# Mutating a minibinder against a Bet v I/Major latex protein domain

The target was a Bet v I/Major latex protein domain-containing protein from Marchantiales.

Target sequence: MPTLVHEVEMEVPAPTVWASLKDQNTIFPKIAPHVFTSIEDIEGPDGVPGSIRKVSFGSIAPGAFVKEKIVDFDMENFSVTAEEIEGGHLLQGFSKWVQKMQVVAVDDVKSKVVLTVEYEYSNQEILERTKGGMTTLFKAFEGYLRHSP

Starting binder: MKTKAEFLDEMYEELKKRDAELFKEYQKKRKKAKEEGKSPKELKEIYYDYDDESFKTLAEKNEEILANN

In silico complex, binder last:
Amino acid sequence: MPTLVHEVEMEVPAPTVWASLKDQNTIFPKIAPHVFTSIEDIEGPDGVPGSIRKVSFGSIAPGAFVKEKIVDFDMENFSVTAEEIEGGHLLQGFSKWVQKMQVVAVDDVKSKVVLTVEYEYSNQEILERTKGGMTTLFKAFEGYLRHSP
Amino acid sequence: MKTKAEFLDEMYEELKKRDAELFKEYQKKRKKAKEEGKSPKELKEIYYDYDDESFKTLAEKNEEILANN
């Protein structure tokens, strides 16, 4: 089964990163508006297996969206797994795209975001650009989290 | 002194303005390439140049934020 693994280092403690991801629907469209116009919980509350969210893309894909179903959520290990069920990578030729995100402590002040994707379809260019976009997004999130008022 | 919410709103407005400029330039290049009969591969490269510039803009803004804190 094809699997992509990508890591982004964060100069932020793991519990802080994990706790702040609860606000991603508000934060991500503001720190990366070219990527996200909105992130909406359209069925059930965020963080509940079975719930669905809709991500509407910004200028990088005008009018496009992805619907993601939460298939696993682990508060103890700081992980969430989401399956794309409509739009997104499924419109780029993929027949499966299931993404697990886990925040892992490196030490008391540093963490990393580990992204694991199970996919079906072979497009190395899309895979590499997905990794690059994730790096830039989470480094921007790091910048936001480290900003003092 | 700015709150974190005010900082986020200012960051958003700056990023959105820059992206609008980059997207407009991209649209012009795409339109010209289509008029010249460029291949689907060439059109994809023009899109990827825009995509790269958009993420570069975000990375540069993040570096500015960290440098000022």
């Amino acid at each position: 089964m094809p699997t992509l693994v990508h890591e982004v280092e964060m100069e932020v403690p793991a519990p802080t990163v994990w706790a702040s991801l609860k606000d991603q629907n508000t934060i991500f469209p503001k720190i990366a508006p070219h990527v996200f116009t909105s992130i909406e919980d359209i069925e059930g509350p965020d963080g509940v297996p079975g719930s669905i969210r809709k991500v509407s893309f910004g200028s990088i894909a005008p009018g496009a969206f992805v619907k993601e179903k939460i298939v696993d959520f682990d508060m103890e290990n700081f992980s969430v797994t989401a399956e794309e069920i409509e739009g997104g990578h499924l419109l780029q030729g993929f027949s499966k795209w299931v993404q697990k995100m886990q925040v892992v402590a490196v030490d008391d002040v540093k963490s990393k975001v580990v992204l694991t994707v199970e996919y079906e379809y072979s497009n190395q260019e899309i895979l590499e650009r997905t990794k690059g976009g994730m790096t830039t997004l989470f480094k921007a999130f790091e910048g936001y989290l480290r900003h003092s008022p | 002194m700015k709150t974190k919410a005010e900082f986020l709103d200012e960051m958003y407005e700056e990023l959105k303005k820059r992206d609008a400029e980059l997207f407009k330039e991209y649209q012009k290049k795409r339109k010209k390439a289509k008029e010249e009969g460029k291949s689907p591969k060439e059109l994809k490269e023009i899109y990827y140049d825009y995509d790269d510039e958009s993420f570069k803009t975000l990375a540069e803004k993040n570096e500015e934020i960290l440098a000022n804190n």

Nothing was measured at the bench; every structure and every effect came from computational prediction.

## Step 1: F7L+Y12F

When F7L+Y12F was introduced, the predicted verdict for binding was severe impairment. In the binder's first helix, F7 had rested on target H147, and Y12 on target K30 and P33. The variant could not be placed reliably on the target, so its contacts offered no explanation, and neither mutation could be singled out. The starting binder remained the working design.

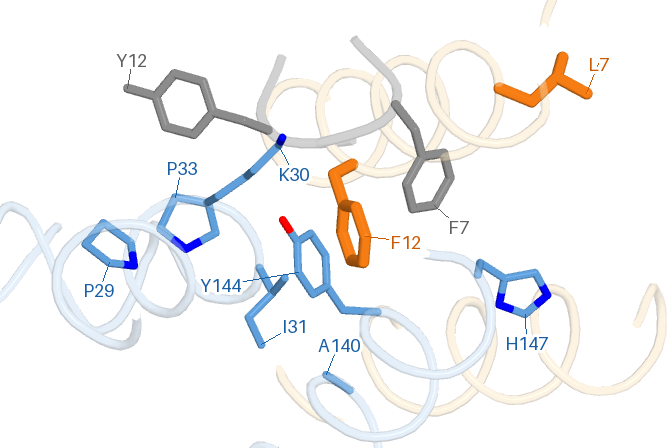
F7L+Y12F near target K30, P33, Y144 and H147, with old side chains in gray, new ones in orange and target residues in blue. In every panel, a dashed line is a polar contact in that particular model; the description keeps to bonds found in a majority of the models.

## Step 2: Y48I

Y48I was expected to weaken binding greatly and was dropped. In the binder's second helix, Y48 had lain against target E125 and R129, with its backbone hydrogen-bonded to R129. No trustworthy bound structure emerged with isoleucine. A short, branched side chain probably could not replace the broad ring beside these long, charged residues.

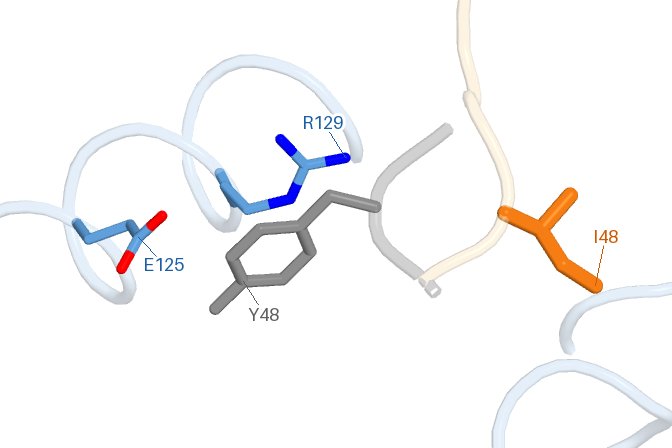
Y48I beside target E125 and R129, with the variant laid onto the earlier design's pose.

## Step 3: N62E+I65M

The computed result for N62E+I65M was weaker binding. Late in the second helix, binder N62 had hydrogen-bonded to the backbone of target K139 and G143 and touched A140, whereas E62 only grazed target I31 and A140. Binder I65 had sat on target G143, but M65 found no lasting partner. Glutamate lacks asparagine's hydrogen-bond donor, which may have contributed, though the mutations were not separated. Neither was kept.

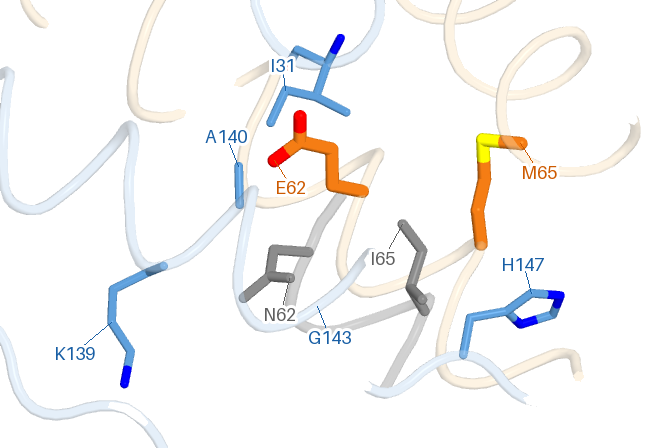
N62E+I65M with target I31, K139, A140 and G143.

## Step 4: L15V

In the case of L15V, predicted affinity for the target decreased. Binder L15 had reached from the first helix to target I31 and P33. V15 met only P33, and binder F55 also lost contact with target H34. Valine seemed too short for this hydrophobic patch, and leucine stayed.

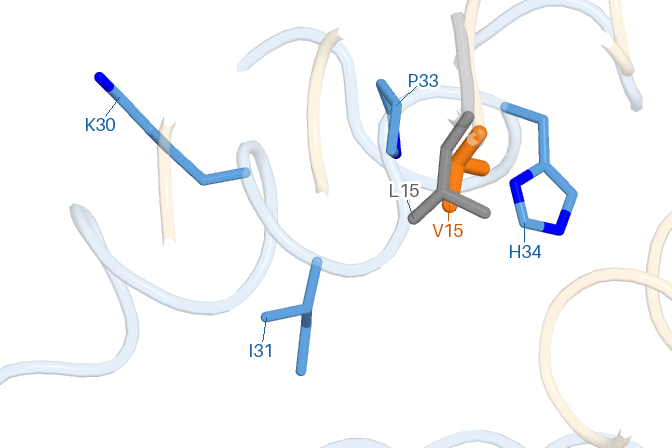
L15V with target K30, I31, P33 and H34.

## Step 5: F7V+D19K

With F7V+D19K, the binder was predicted to hold the target far less avidly, and the pair was discarded. Binder F7 had touched target H147, while D19, further along the first helix, had leaned on target H34 and hydrogen-bonded to S59. The variant had no dependable binding position, leaving it unclear whether the lost ring, the reversed charge or both were responsible.

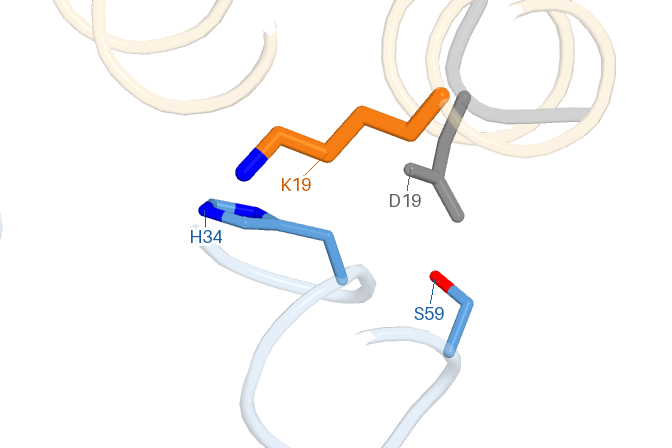
D19K near target H34 and S59, with the variant laid onto the earlier design's pose.

## Step 6: F23Q+D51E

Once F23Q+D51E was introduced, the computed verdict for binding was a large improvement. Binder F23, in the first helix, had lain against target loop residues S59 and P62; Q23 instead hydrogen-bonded to the S59 backbone. In the second helix, binder E51 kept the salt bridge that D51 had made with target R129.

Nearby hydrogen bonds shifted too: binder D19 moved from target S59 to the H34 backbone, and binder Y50 from the S59 side chain to its backbone. Glutamine may have suited the loop, and the longer glutamate may have reached R129 more comfortably, but neither could be credited alone. Both entered the working design.

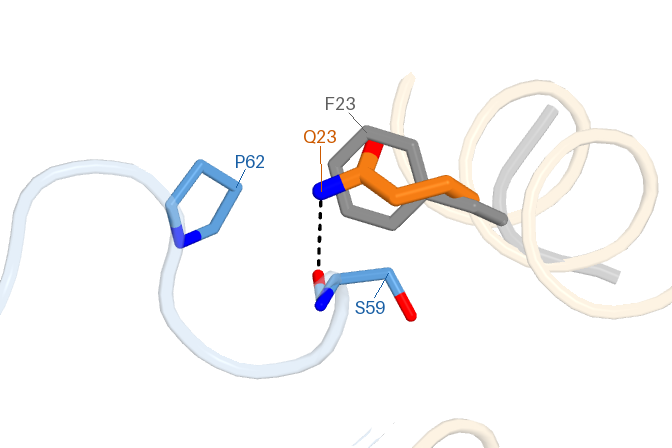
F23Q with target S59 and P62.

## Step 7: K4I+K16W

K4I+K16W was expected to weaken binding sharply. Early in the first helix, binder K4 had hydrogen-bonded to the backbone of target Y144, L145 and H147. I4, with no amino group on its side chain, merely brushed target D23 and Y144. Binder K16 had hardly reached target P33, whereas W16 covered K30 and P33 and hydrogen-bonded to the K30 backbone. Binder Y12 lost those same partners, suggesting that tryptophan had displaced a neighbour. Neither mutation was retained.

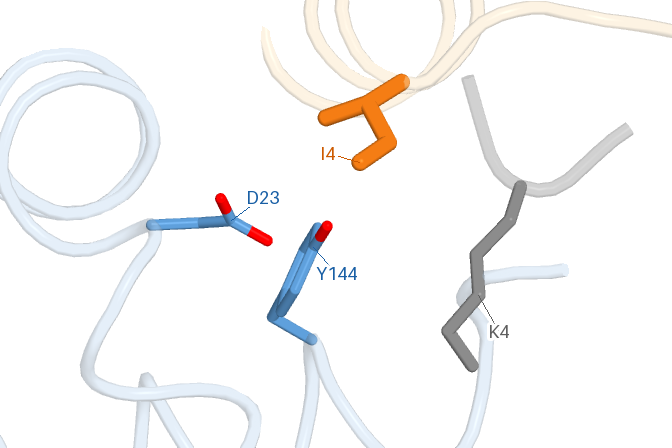
K4I near target D23 and Y144, with the old binder laid onto the new pose.

## Step 8: F7Q+L58V

Computation for F7Q+L58V gave essentially unaltered binding, so the working design stood. Binder Q7 gave up the ring's contacts with target Y144 and H147. In the second helix, V58 kept leucine's contacts with target H34 and T136 but lost A32 and A140. Binder K4 also lost its hold on target Y144 and H147, while binder Y12 gained target I31 and Y144, possibly in compensation.

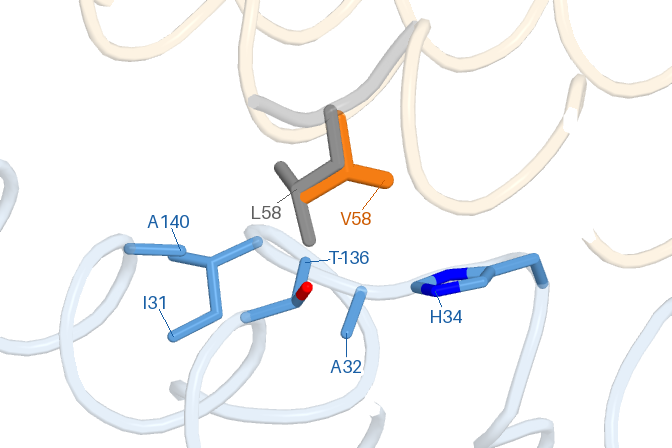
L58V with target A32, H34, T136 and A140.

## Step 9: Y50H+N69Q

Following Y50H+N69Q, modelled affinity fell. In the second helix, binder H50 preserved tyrosine's hydrogen bond to the target S59 backbone but no longer rested on I60, and binder Q23 lost its own bond to that backbone. At the binder's C-terminus, Q69 settled on target H147, which N69 had only skimmed. The smaller, more polar ring may have been a poorer partner for target I60. The pair was set aside.

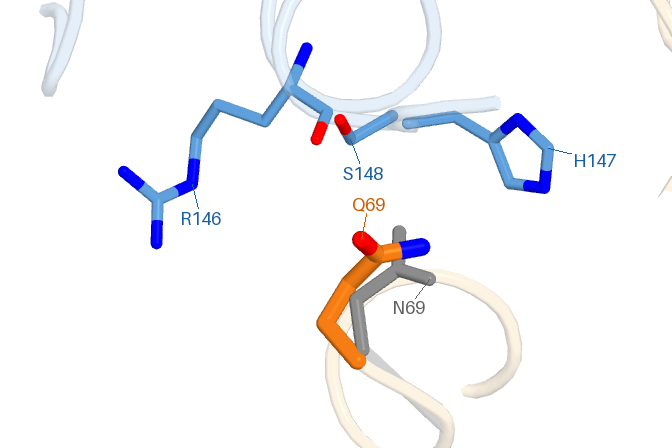
N69Q with target R146, H147 and S148.

## Step 10: Y50F+N69Q

With Y50F+N69Q, the binder was predicted to bind much as before, and neither mutation was adopted. Binder F50 lost the hydrogen bond to target S59 but stayed against I60, while binder Q69 hydrogen-bonded to target H147. This variant differed from the previous one only at position 50, which suggested that hydrophobic contact with I60 mattered more than the hydrogen bond.

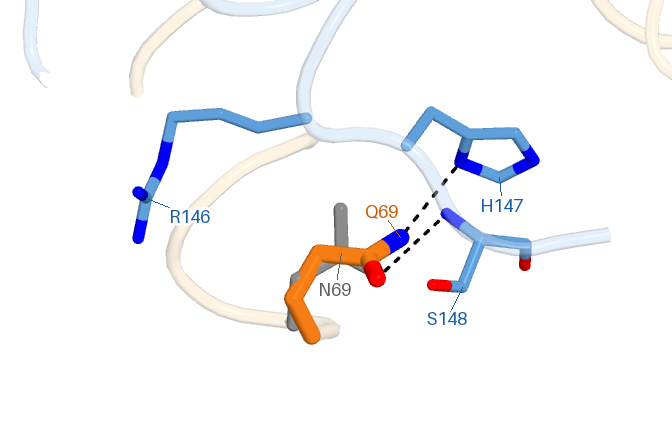
N69Q beside target R146, H147 and S148.

## Step 11: K2L+E51D

When K2L+E51D was introduced, the predicted verdict was heavily impaired binding. Near the binder's N-terminus, L2 lay against target H147, where K2 had only grazed target P149. Binder D51 no longer held target R129, the salt bridge from binder K44 to target E125 disappeared, and binder Q23 lost its hydrogen bond.

This hinted that glutamate's reach was useful. However, aspartate had bridged to R129 in the starting binder, and K2L could have shared the blame. The working design kept K2 and E51.

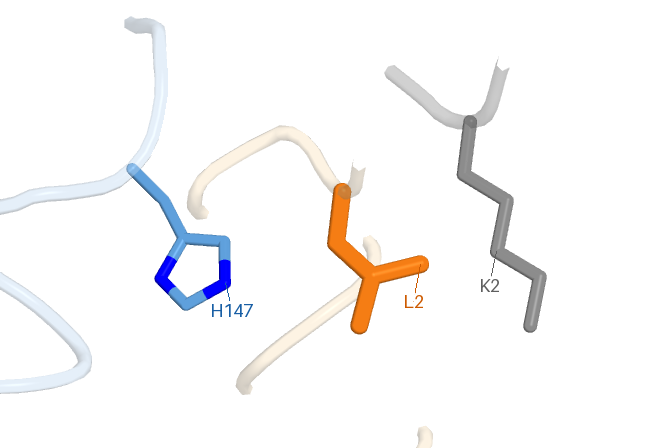
K2L near target H147, with the old binder laid onto the new pose.

## Step 12: Y12S+Q23L

Y12S+Q23L was expected to leave binding about as it was. Binder S12 lost tyrosine's contact with target P33 but stayed on K30 and hydrogen-bonded to its backbone, while binder K16 took up P33. Binder L23 lost glutamine's hydrogen bond and scarcely met target S59. Neither the ring at 12 nor the amide at 23 appeared essential in this combination, which was not carried forward.

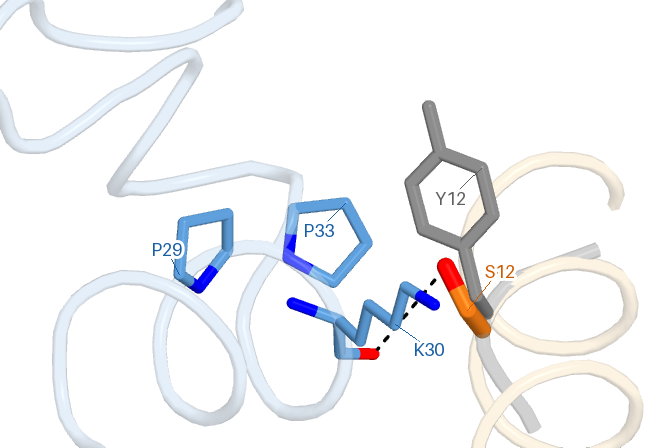
Y12S with target P29, K30 and P33.

## Step 13: T3S

The computed outcome for T3S was practically unchanged binding. In the binder's N-terminal loop, threonine and serine alike made only glancing contact with target P149, so the missing methyl group probably had little role at the interface. T3 was retained.

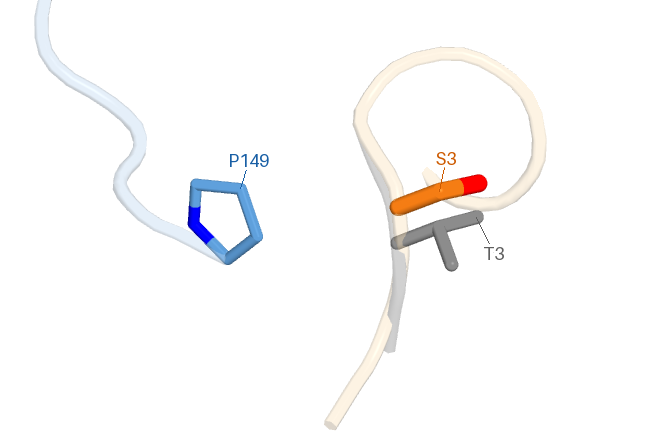
T3S near target P149.

## Step 14: F55Y+A59E

In the case of F55Y+A59E, predicted affinity dropped. From the second helix, binder F55 had spanned target H34, V35, G133 and T136; Y55 kept only G133 and T136. Binder E59 hydrogen-bonded to T136, which alanine had hardly reached, but binder L58 lost target H34. The added hydroxyl may have fitted poorly between the target's loop and helix, although it was not tested alone. Both mutations were dropped.

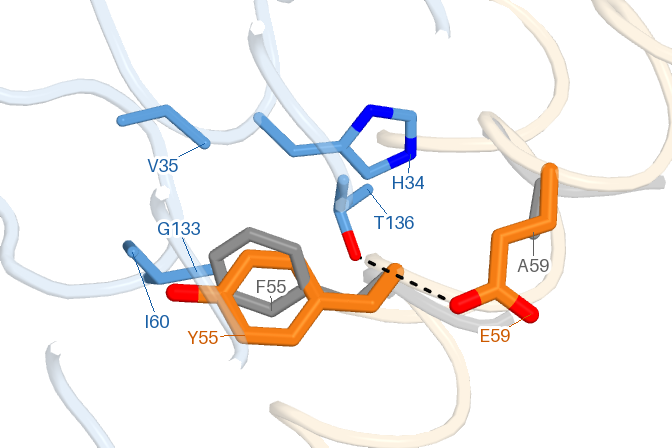
F55Y+A59E with target H34, V35, G133 and T136.

## Step 15: F7T+Y48R

With F7T+Y48R, the modelled binder held the target far less avidly. Binder T7 lost the ring's contacts with target Y144 and H147. Binder R48 formed a salt bridge with target E125 and still touched R129, but lacked tyrosine's packing against E125 and its backbone hydrogen bond to R129. Since losing F7 had been tolerated in step 8 and Y48I alone had been costly, Y48R seemed the likelier cause. The working design was unchanged.

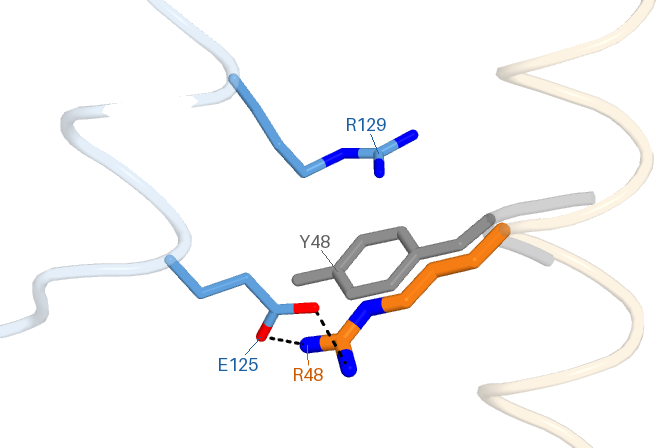
Y48R with target E125 and R129.

## Step 16: N69Q

When N69Q was introduced alone, the computed verdict for binding was no real change. Binder N69 had only skimmed target R146, H147 and S148. Q69 rested on H147 and hydrogen-bonded both to it and to the S148 backbone. Such bonds may be worth little at a chain end, where flexibility and water compete with them. N69 stayed.

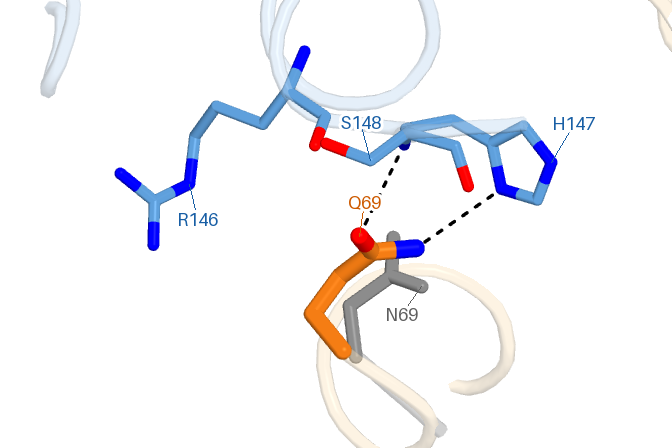
N69Q alongside target R146, H147 and S148.

## Step 17: D19L

D19L was expected to improve binding and joined the working design. Binder D19 had touched target H34 and hydrogen-bonded to its backbone; L19 gave up that bond and lay against both P33 and H34. Leucine plausibly covered these rings without the cost of burying a charge. Elsewhere on the first helix, binder L8 gained target H147 and binder Y12 gained target I31 and Y144, while binder K4 let go of Y144 and H147.

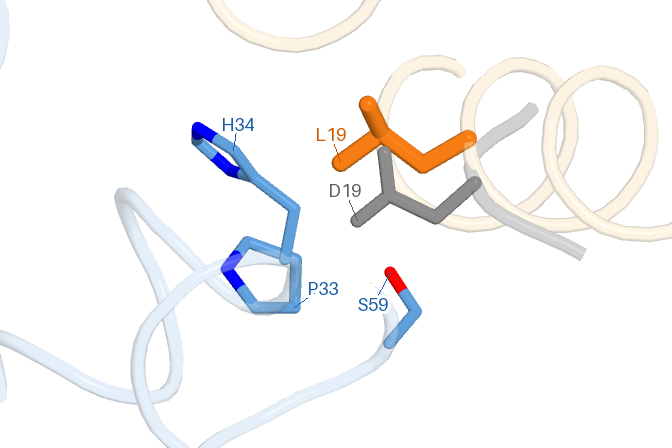
D19L with target P33, H34 and S59.

## The final design

The best design carried D19L+F23Q+D51E. Its interface was modelled with confidence, and its predicted binding was far better than that of the starting binder.

Final sequence: MKTKAEFLDEMYEELKKRLAELQKEYQKKRKKAKEEGKSPKELKEIYYDYEDESFKTLAEKNEEILANN

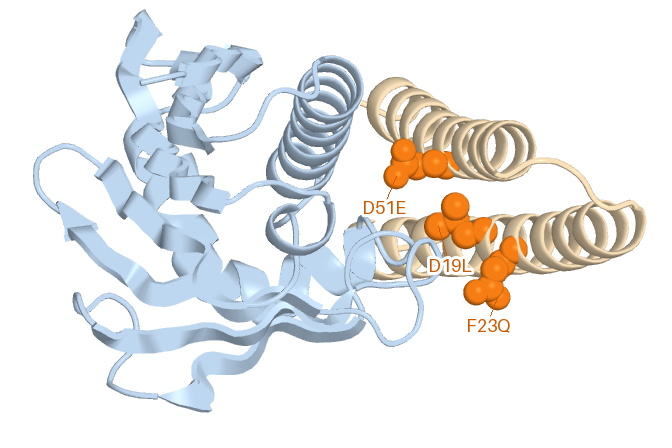
The whole final complex, with the target in pale blue, the binder in pale orange and the side chains changed by D19L+F23Q+D51E as orange spheres.

## What this target wants from a binder

The predictions favored a second helix that met target E125 and R129 with complementary charges and a ring: binder K44 opposite E125, E51 and D52 around R129, and Y48 against both. Along that helix, they favored tyrosine or phenylalanine at 50 against target I60, phenylalanine at 55 between target V35 and T136, and asparagine at 62 bonding to the target backbone at K139.

On the first helix, they favored leucines at 15 and 19 against the target loop around P33 and H34, each supported by a single mutation. Binder Q23, beside target S59, shared a large gain with E51, although leucine was tolerated at 23 alongside Y12S.

The clearest mutations to avoid were Y48I and L15V. Arginine at 48, histidine at 50, tyrosine at 55, glutamate at 62, lysine at 19 and a return to aspartate at 51 were also disfavored, but each was tested only in a pair, as were K4I and K16W. Replacing binder F7 was risky, though not always costly. Extra hydrogen bonds at the C-terminus brought no predicted benefit, and new polar contacts elsewhere did not reliably make up for lost packing.